# Nanobody mutations at the surface of a stress responsive A/B barrel domain

The surface covered by this nanobody (VHH) was a mostly helical face of a bacterial stress responsive A/B barrel domain, along with an adjoining loop and parts of nearby strands. All structures and binding outcomes below were computed, not measured.

Target sequence: MIRHMLLVRWKPEFPEAQRQDWLDKVRALPEKIETIRSLSVGADVLDGQRSWDHGLVADFDSLDDVRAYAVHPDHLPLIAISGPNTEAMASVDFTI

Starting nanobody: EVQLVESGGGLVQPGGSLRLSCAASGFTFSSYHMSWVRQAPGKGLEWIGRIFDVGPKVYNPSLKSLVTISRDNSKNTLYLQMNSLRAEDTATYYCARSPDLFGFKLWDLDIWGQGTTVTVSS

Numbering is sequential along each chain and follows no antibody scheme. Each step mutated the parent, meaning the best nanobody up to that point.

## CDR3 and the helical face

Step 1 was F104S, in CDR3. The phenylalanine had rested against target H4, V66, Y69, A70 and H75. Of the two designs, neither was predicted to be the better binder, so the parent stayed. S104 made no steady contact, and binder L106 lost its contact with target G83. The contacts did not explain why so well-placed a ring could be spared.

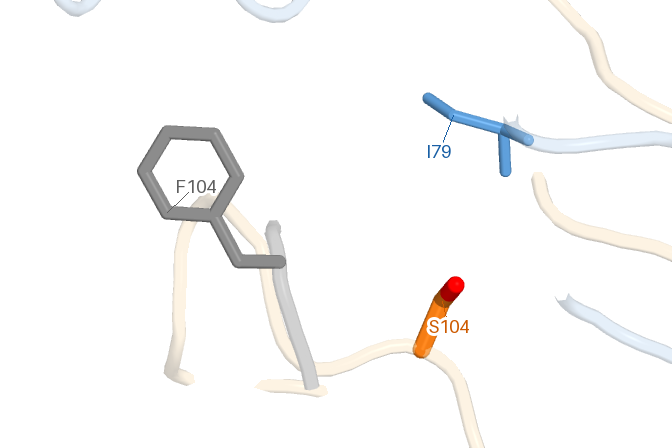
F104S near target I79, with the old binder laid onto the new pose, the old side chain gray, the new one orange and the target blue. The close-ups each come from a single predicted structure, whose polar contacts are dashed; the text counts only contacts that most of the models share.

Step 2, F104E/L106H, replaced the same ring and a leucine that lay on target I79 and G83. The variant was predicted to bind less strongly than the parent. It could not be placed reliably on the target. A charge and a polar ring probably suited this largely nonpolar surface poorly, though their effects were not separated.

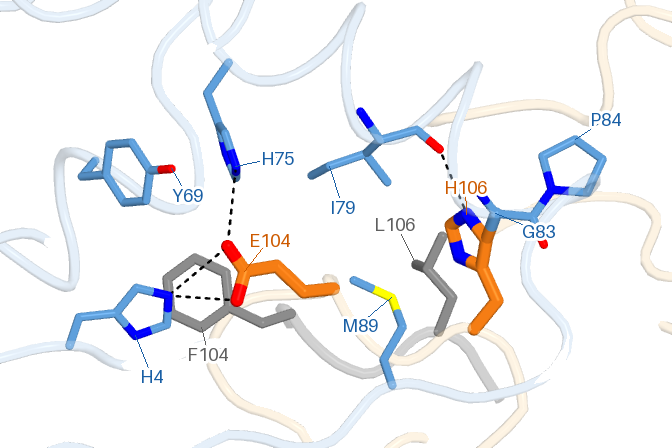
F104E/L106H with target H4, Y69, H75, I79, G83, P84 and M89.

## CDR2 and its neighboring loops on the helices

Step 3, F52Q, changed a CDR2 ring that touched target V71 and L76. The mutation reduced predicted affinity, and the model gave no dependable binding position. Glutamine probably could not replace the broad nonpolar face that phenylalanine offered these aliphatic side chains.

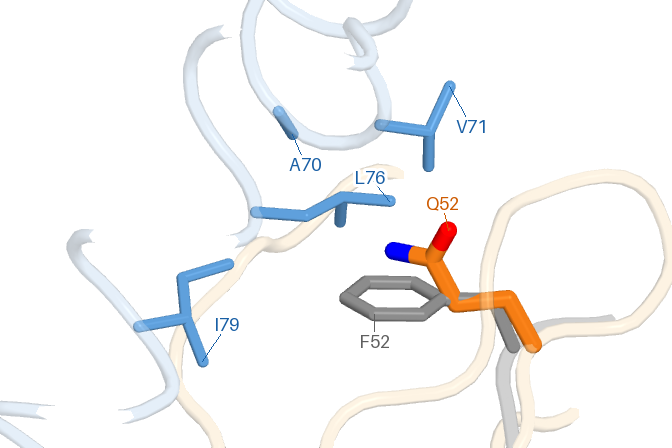
F52Q laid onto the parent's pose, with target A70, V71, L76 and I79.

Step 4, F52V/D53Q, replaced that ring with valine and changed the adjacent aspartate, which had no steady target contact. The pair was a predicted downgrade to binding, with an uncertain pose. Valine may have been too short despite being hydrophobic, but D53Q could also have contributed.

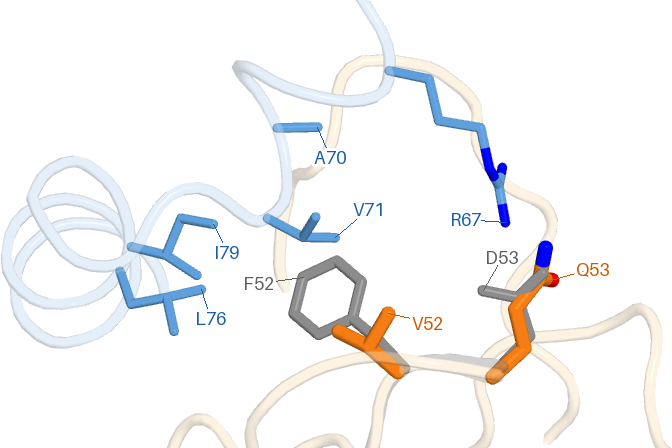
F52V/D53Q laid onto the parent's pose, with target R67, A70, V71, L76 and I79.

Step 5, V58I, added one carbon to a CDR2 side chain that sat against target I79 and A80. Between parent and variant, the better predicted binder was the parent. The variant found no convincing placement. A loss from so conservative a mutation suggested a close fit with little spare room.

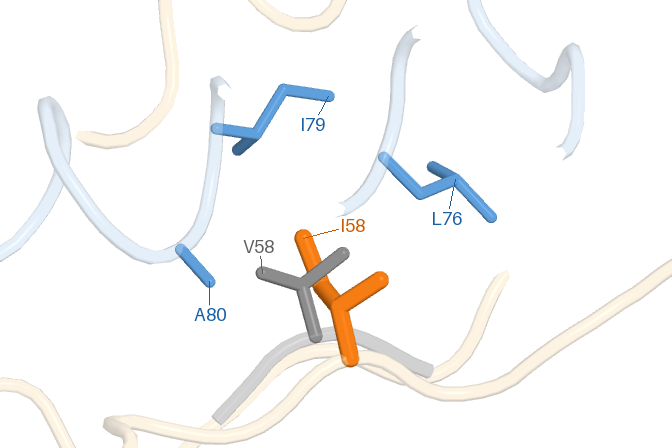
V58I beside target L76, I79 and A80.

Step 6 was D53M/F104D. Binder D53 had no lasting target partner, whereas F104 lay on target H4 and the helical patch around Y69. Modelled binding was weaker than the parent's, and the complex was poorly defined. Since serine had been tolerated at 104, the cost of burying a carboxylate was a plausible cause, although D53M was not tested alone.

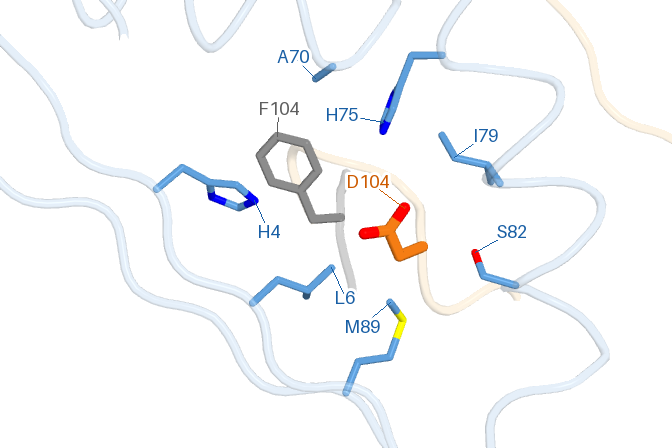
F104D with target H4, L6, A70, H75, I79, S82 and M89.

Step 7, V58F/F102Q, altered the valine on target I79 and A80 and a CDR3 ring on target L63, V66 and R67. Together the mutations lowered computed affinity. No trustworthy pose emerged. Crowding at binder position 58, lost nonpolar contact at 102, or both could have been responsible.

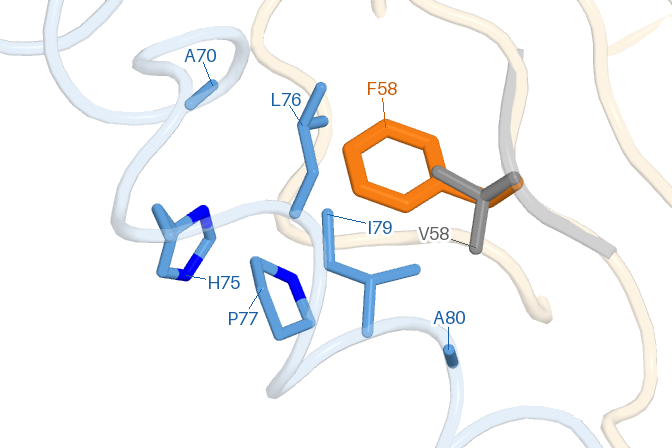
V58F laid onto the parent's pose, with target A70, H75, L76, P77, I79 and A80.

Step 8, H33E/V58S, changed a CDR1 histidine with no steady target contact and, again, the valine on target I79 and A80. This amounted to a downgrade in expected binding, and the nanobody's position was unresolved. Serine may have been too small and polar for the patch, while the effect of the added charge was unknown.

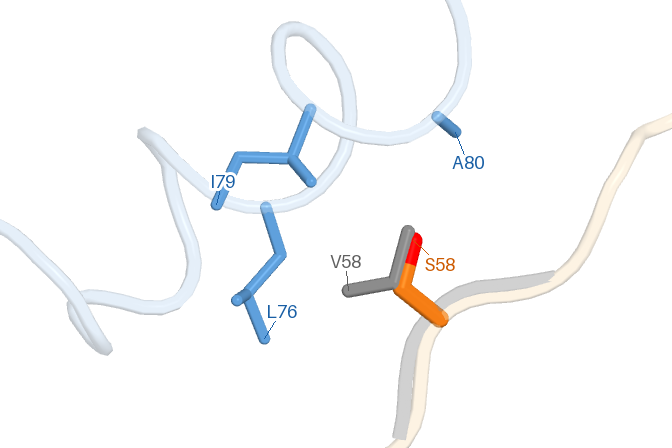
V58S laid onto the parent's pose, with target L76, I79 and A80.

## CDR3 from the helices to the strands

Step 9 was F102L/L106K. The ring had covered target L63, V66 and R67, and the leucine had met target I79 and G83. Of the two designs, the parent was predicted to bind better. The variant's contacts could not be read with confidence. Lysine may have brought charge onto a nonpolar spot, and leucine may have filled the ring's place incompletely.

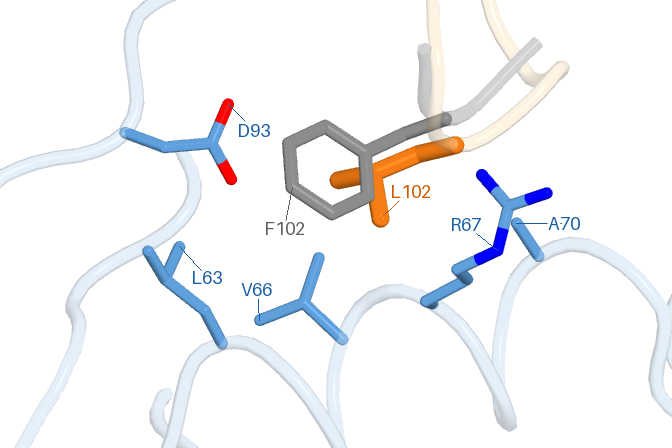
F102L laid onto the parent's pose, with target L63, V66, R67, A70 and D93.

Step 10, W107D, replaced a CDR3 tryptophan that hydrogen-bonded to the backbone of target G83. The variant was predicted to bind far more strongly and became the parent. D107 itself had no steady contact, but the pose shifted. Binder L101 gained target R67 and A70, and binder F102 traded target L63 for H4. In the framework, W47 lost target G83 and N60 lost target P84. Removing the bulky indole probably let CDR3 settle more favorably, which would put the benefit away from the mutated residue.

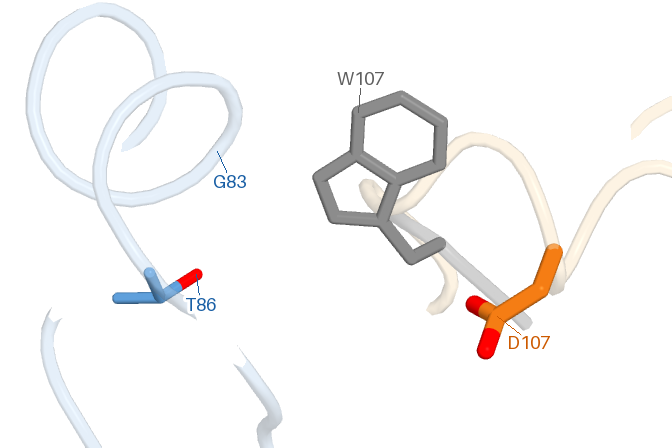
W107D with target G83 and T86.

Step 11 was V58S/F102T. In the shifted pose, the valine touched target L76, I79 and A80, and the ring lay among target H4, V66, Y69 and A70, much where binder F104 had begun. The pair sharply reduced predicted affinity and left no reliable pose. Small hydroxyl-bearing residues probably could not maintain the nonpolar packing, though the share of each was unknown.

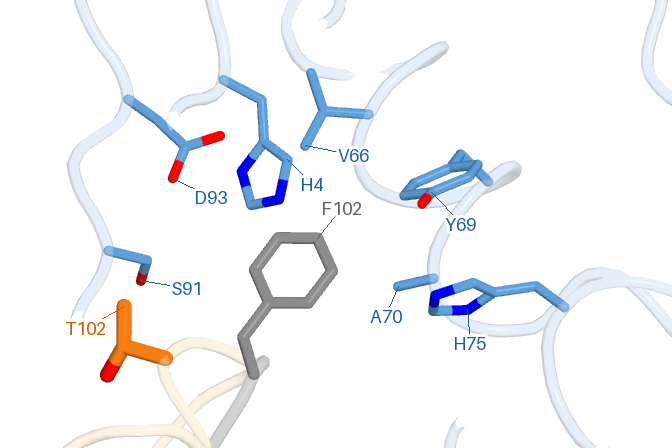
F102T laid onto the parent's pose, with target H4, V66, Y69, A70, H75, S91 and D93.

Step 12 was L101I/K105T. The leucine lay on target R67 and A70. The lysine leaned on target G83, T86 and M89, hydrogen-bonding to the backbones of the first two and to the T86 side chain. The pair was a predicted upgrade to binding and was carried forward.

I101 kept the same partners, while T105 sat against target A88 and M89 without those hydrogen bonds. Binder W47 and N60 regained target G83 and P84, respectively, and binder F52 exchanged target L76 for I79. A compact threonine may have fitted the strand better and let the framework approach, but neither mutation was tested alone.

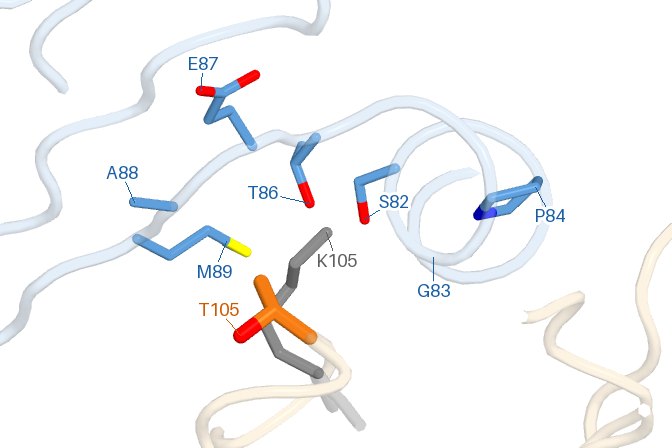
K105T with target S82, G83, P84, T86, E87, A88 and M89.

## The hydrophobic contacts of CDR2 and CDR3

Step 13, F52R/F104S, replaced one ring on target V71 and I79 and another that now met target H75, I79 and M89. The parent was by far the better predicted binder of the two. The variant had no well-defined placement. Arginine on a nonpolar patch was a likely liability, and the earlier tolerance of F104S may not have survived the change of pose.

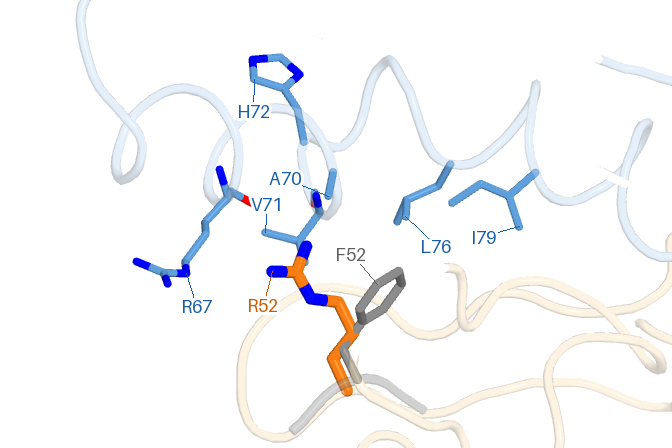
F52R laid onto the parent's pose, with target R67, A70, V71, H72, L76 and I79.

Step 14, F102S/F104S, removed the ring on target H4, V66, Y69 and A70 together with the ring on target H75, I79 and M89. Computed binding was far weaker than the parent's. S102 hydrogen-bonded to target S91, S104 only grazed target M89, and binder F52 picked up target L76. These contacts apparently could not repay the loss of so much buried aromatic surface.

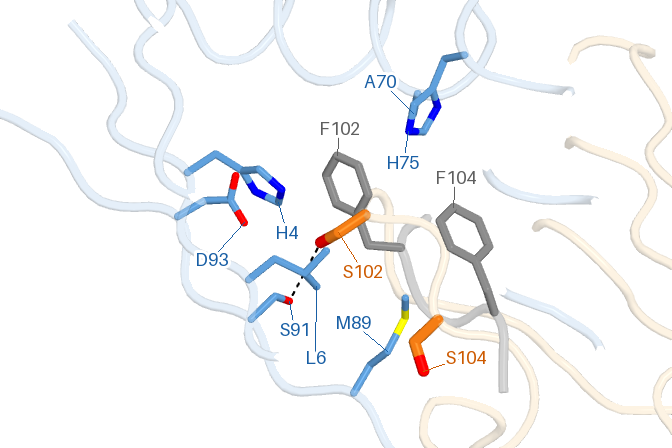
F102S/F104S with target H4, L6, A70, H75, M89, S91 and D93.

Step 15, V58W, put tryptophan in place of the valine on target I79 and A80. The mutation greatly reduced modelled affinity, and no credible pose was found. As with isoleucine, the likely problem was more bulk than the space against the helix allowed.

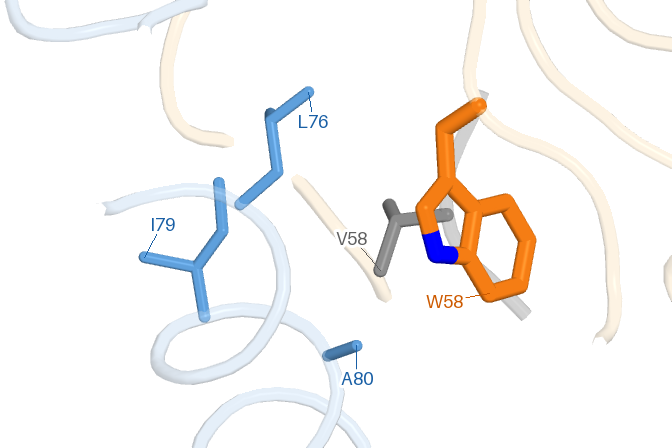
V58W beside target L76, I79 and A80.

Step 16, F52Y/F104Y, added a hydroxyl to the ring on target V71 and I79 and to the ring on target H75, I79 and M89. The result was a predicted downgrade. Y52 kept target V71 but swapped I79 for L76, and Y104 kept target I79 and M89 but lost H75. One or both hydroxyls may have been awkward to bury, nudging the rings aside.

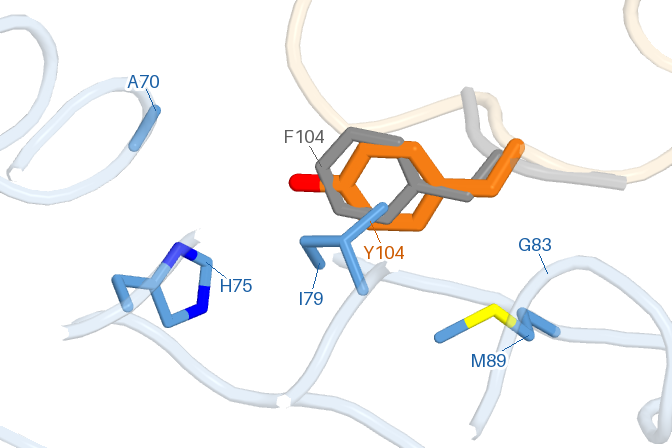
F104Y with target A70, H75, I79, G83 and M89.

## The strand contact and the neighboring helices

Step 17 was T105D/D107H. The threonine rested on target A88 and M89, and the aspartate just brushed target E87. Between the two designs, the predictions favored the parent as the binder. D105 made only glancing contact with target T86 through M89, and H107 scarcely reached target E87. Lost packing at binder position 105, perhaps with repulsion from that glutamate, was a plausible reason.

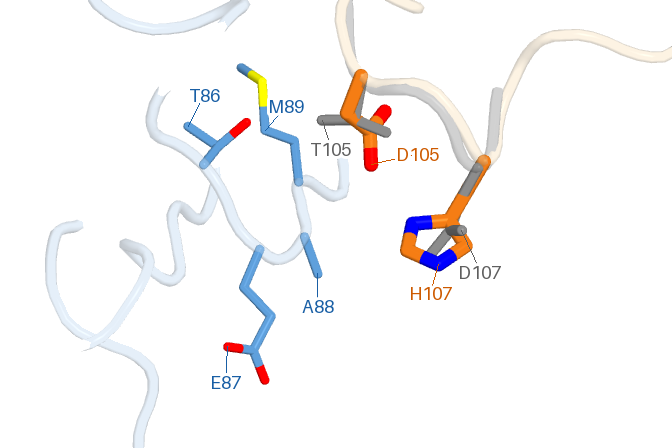
T105D/D107H with target T86, E87, A88 and M89.

Step 18, P56V/I101L, changed a CDR2 proline that touched target V71 and restored leucine where isoleucine lay on target R67 and A70. The variant was expected to bind more strongly and became the parent. V56 reached target L76 as well as V71, L101 kept the same partners, and binder F52 gained target A70. The new contacts suggested a closer CDR2 fit, although the reversion could also have helped.

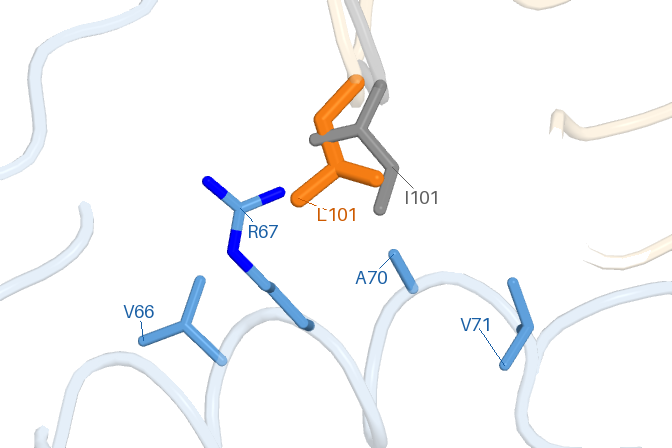
I101L with target V66, R67, A70 and V71.

Step 19 was F102N/F104W. The first ring lay among target H4, V66, Y69 and A70, and the second on target H75, I79 and M89. The pair caused a large fall in predicted affinity. N102 held no steady contact, whereas W104 kept the old partners and added target L6. Binder L101 lost target A70, and the contact with target A88 passed from binder T105 to D107. A larger ring at 104 apparently could not offset the vacated patch, and may itself have displaced the loop.

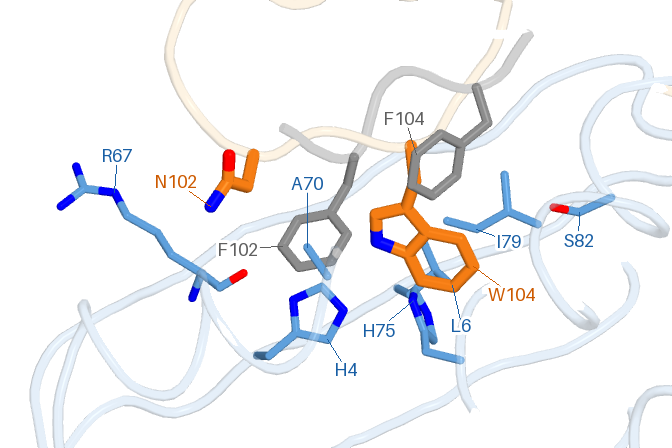
F102N/F104W with target H4, L6, R67, A70, H75, I79 and S82.

## The whole interface

The best design overall came from step 18 and carried P56V/K105T/W107D relative to the start. It was predicted to bind far better than the starting nanobody, with a confidently modelled interface.

Final nanobody: EVQLVESGGGLVQPGGSLRLSCAASGFTFSSYHMSWVRQAPGKGLEWIGRIFDVGVKVYNPSLKSLVTISRDNSKNTLYLQMNSLRAEDTATYYCARSPDLFGFTLDDLDIWGQGTTVTVSS

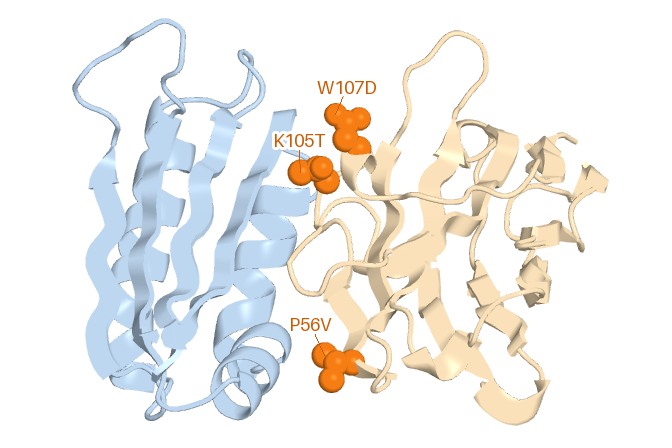
The whole final complex, with the target pale blue, the binder pale orange and the side chains that differ from the start as orange spheres.

The predictions favored closely fitted nonpolar side chains across the helices. In CDR2, that meant F52 on target A70, V71 and I79, V56 on target V71 and L76, and V58 on target L76, I79 and A80. Single mutations supported F52 and V58 most directly, and even isoleucine was disfavored at 58. Framework W47, N60 and P61 extended the contact around target A80, G83 and P84.

In CDR3, the favored arrangement had an aliphatic residue at 101 on target R67 and A70, F102 on target H4, V66, Y69 and A70, and F104 on target H75, I79 and M89. Every variant lacking F102 fared worse, though each carried a second mutation, and F104 was shown to be dispensable only in the starting design. Toward the strand, the predictions preferred a compact, uncharged T105 on target A88 and M89, and aspartate over tryptophan at binder position 107, even at the cost of hydrogen bonds.

The predictions argued against extra bulk at binder position 58, polar replacements for F52 or F102, and, on the evidence of paired mutations, acidic residues at 104 or 105 and polar or charged ones at 106.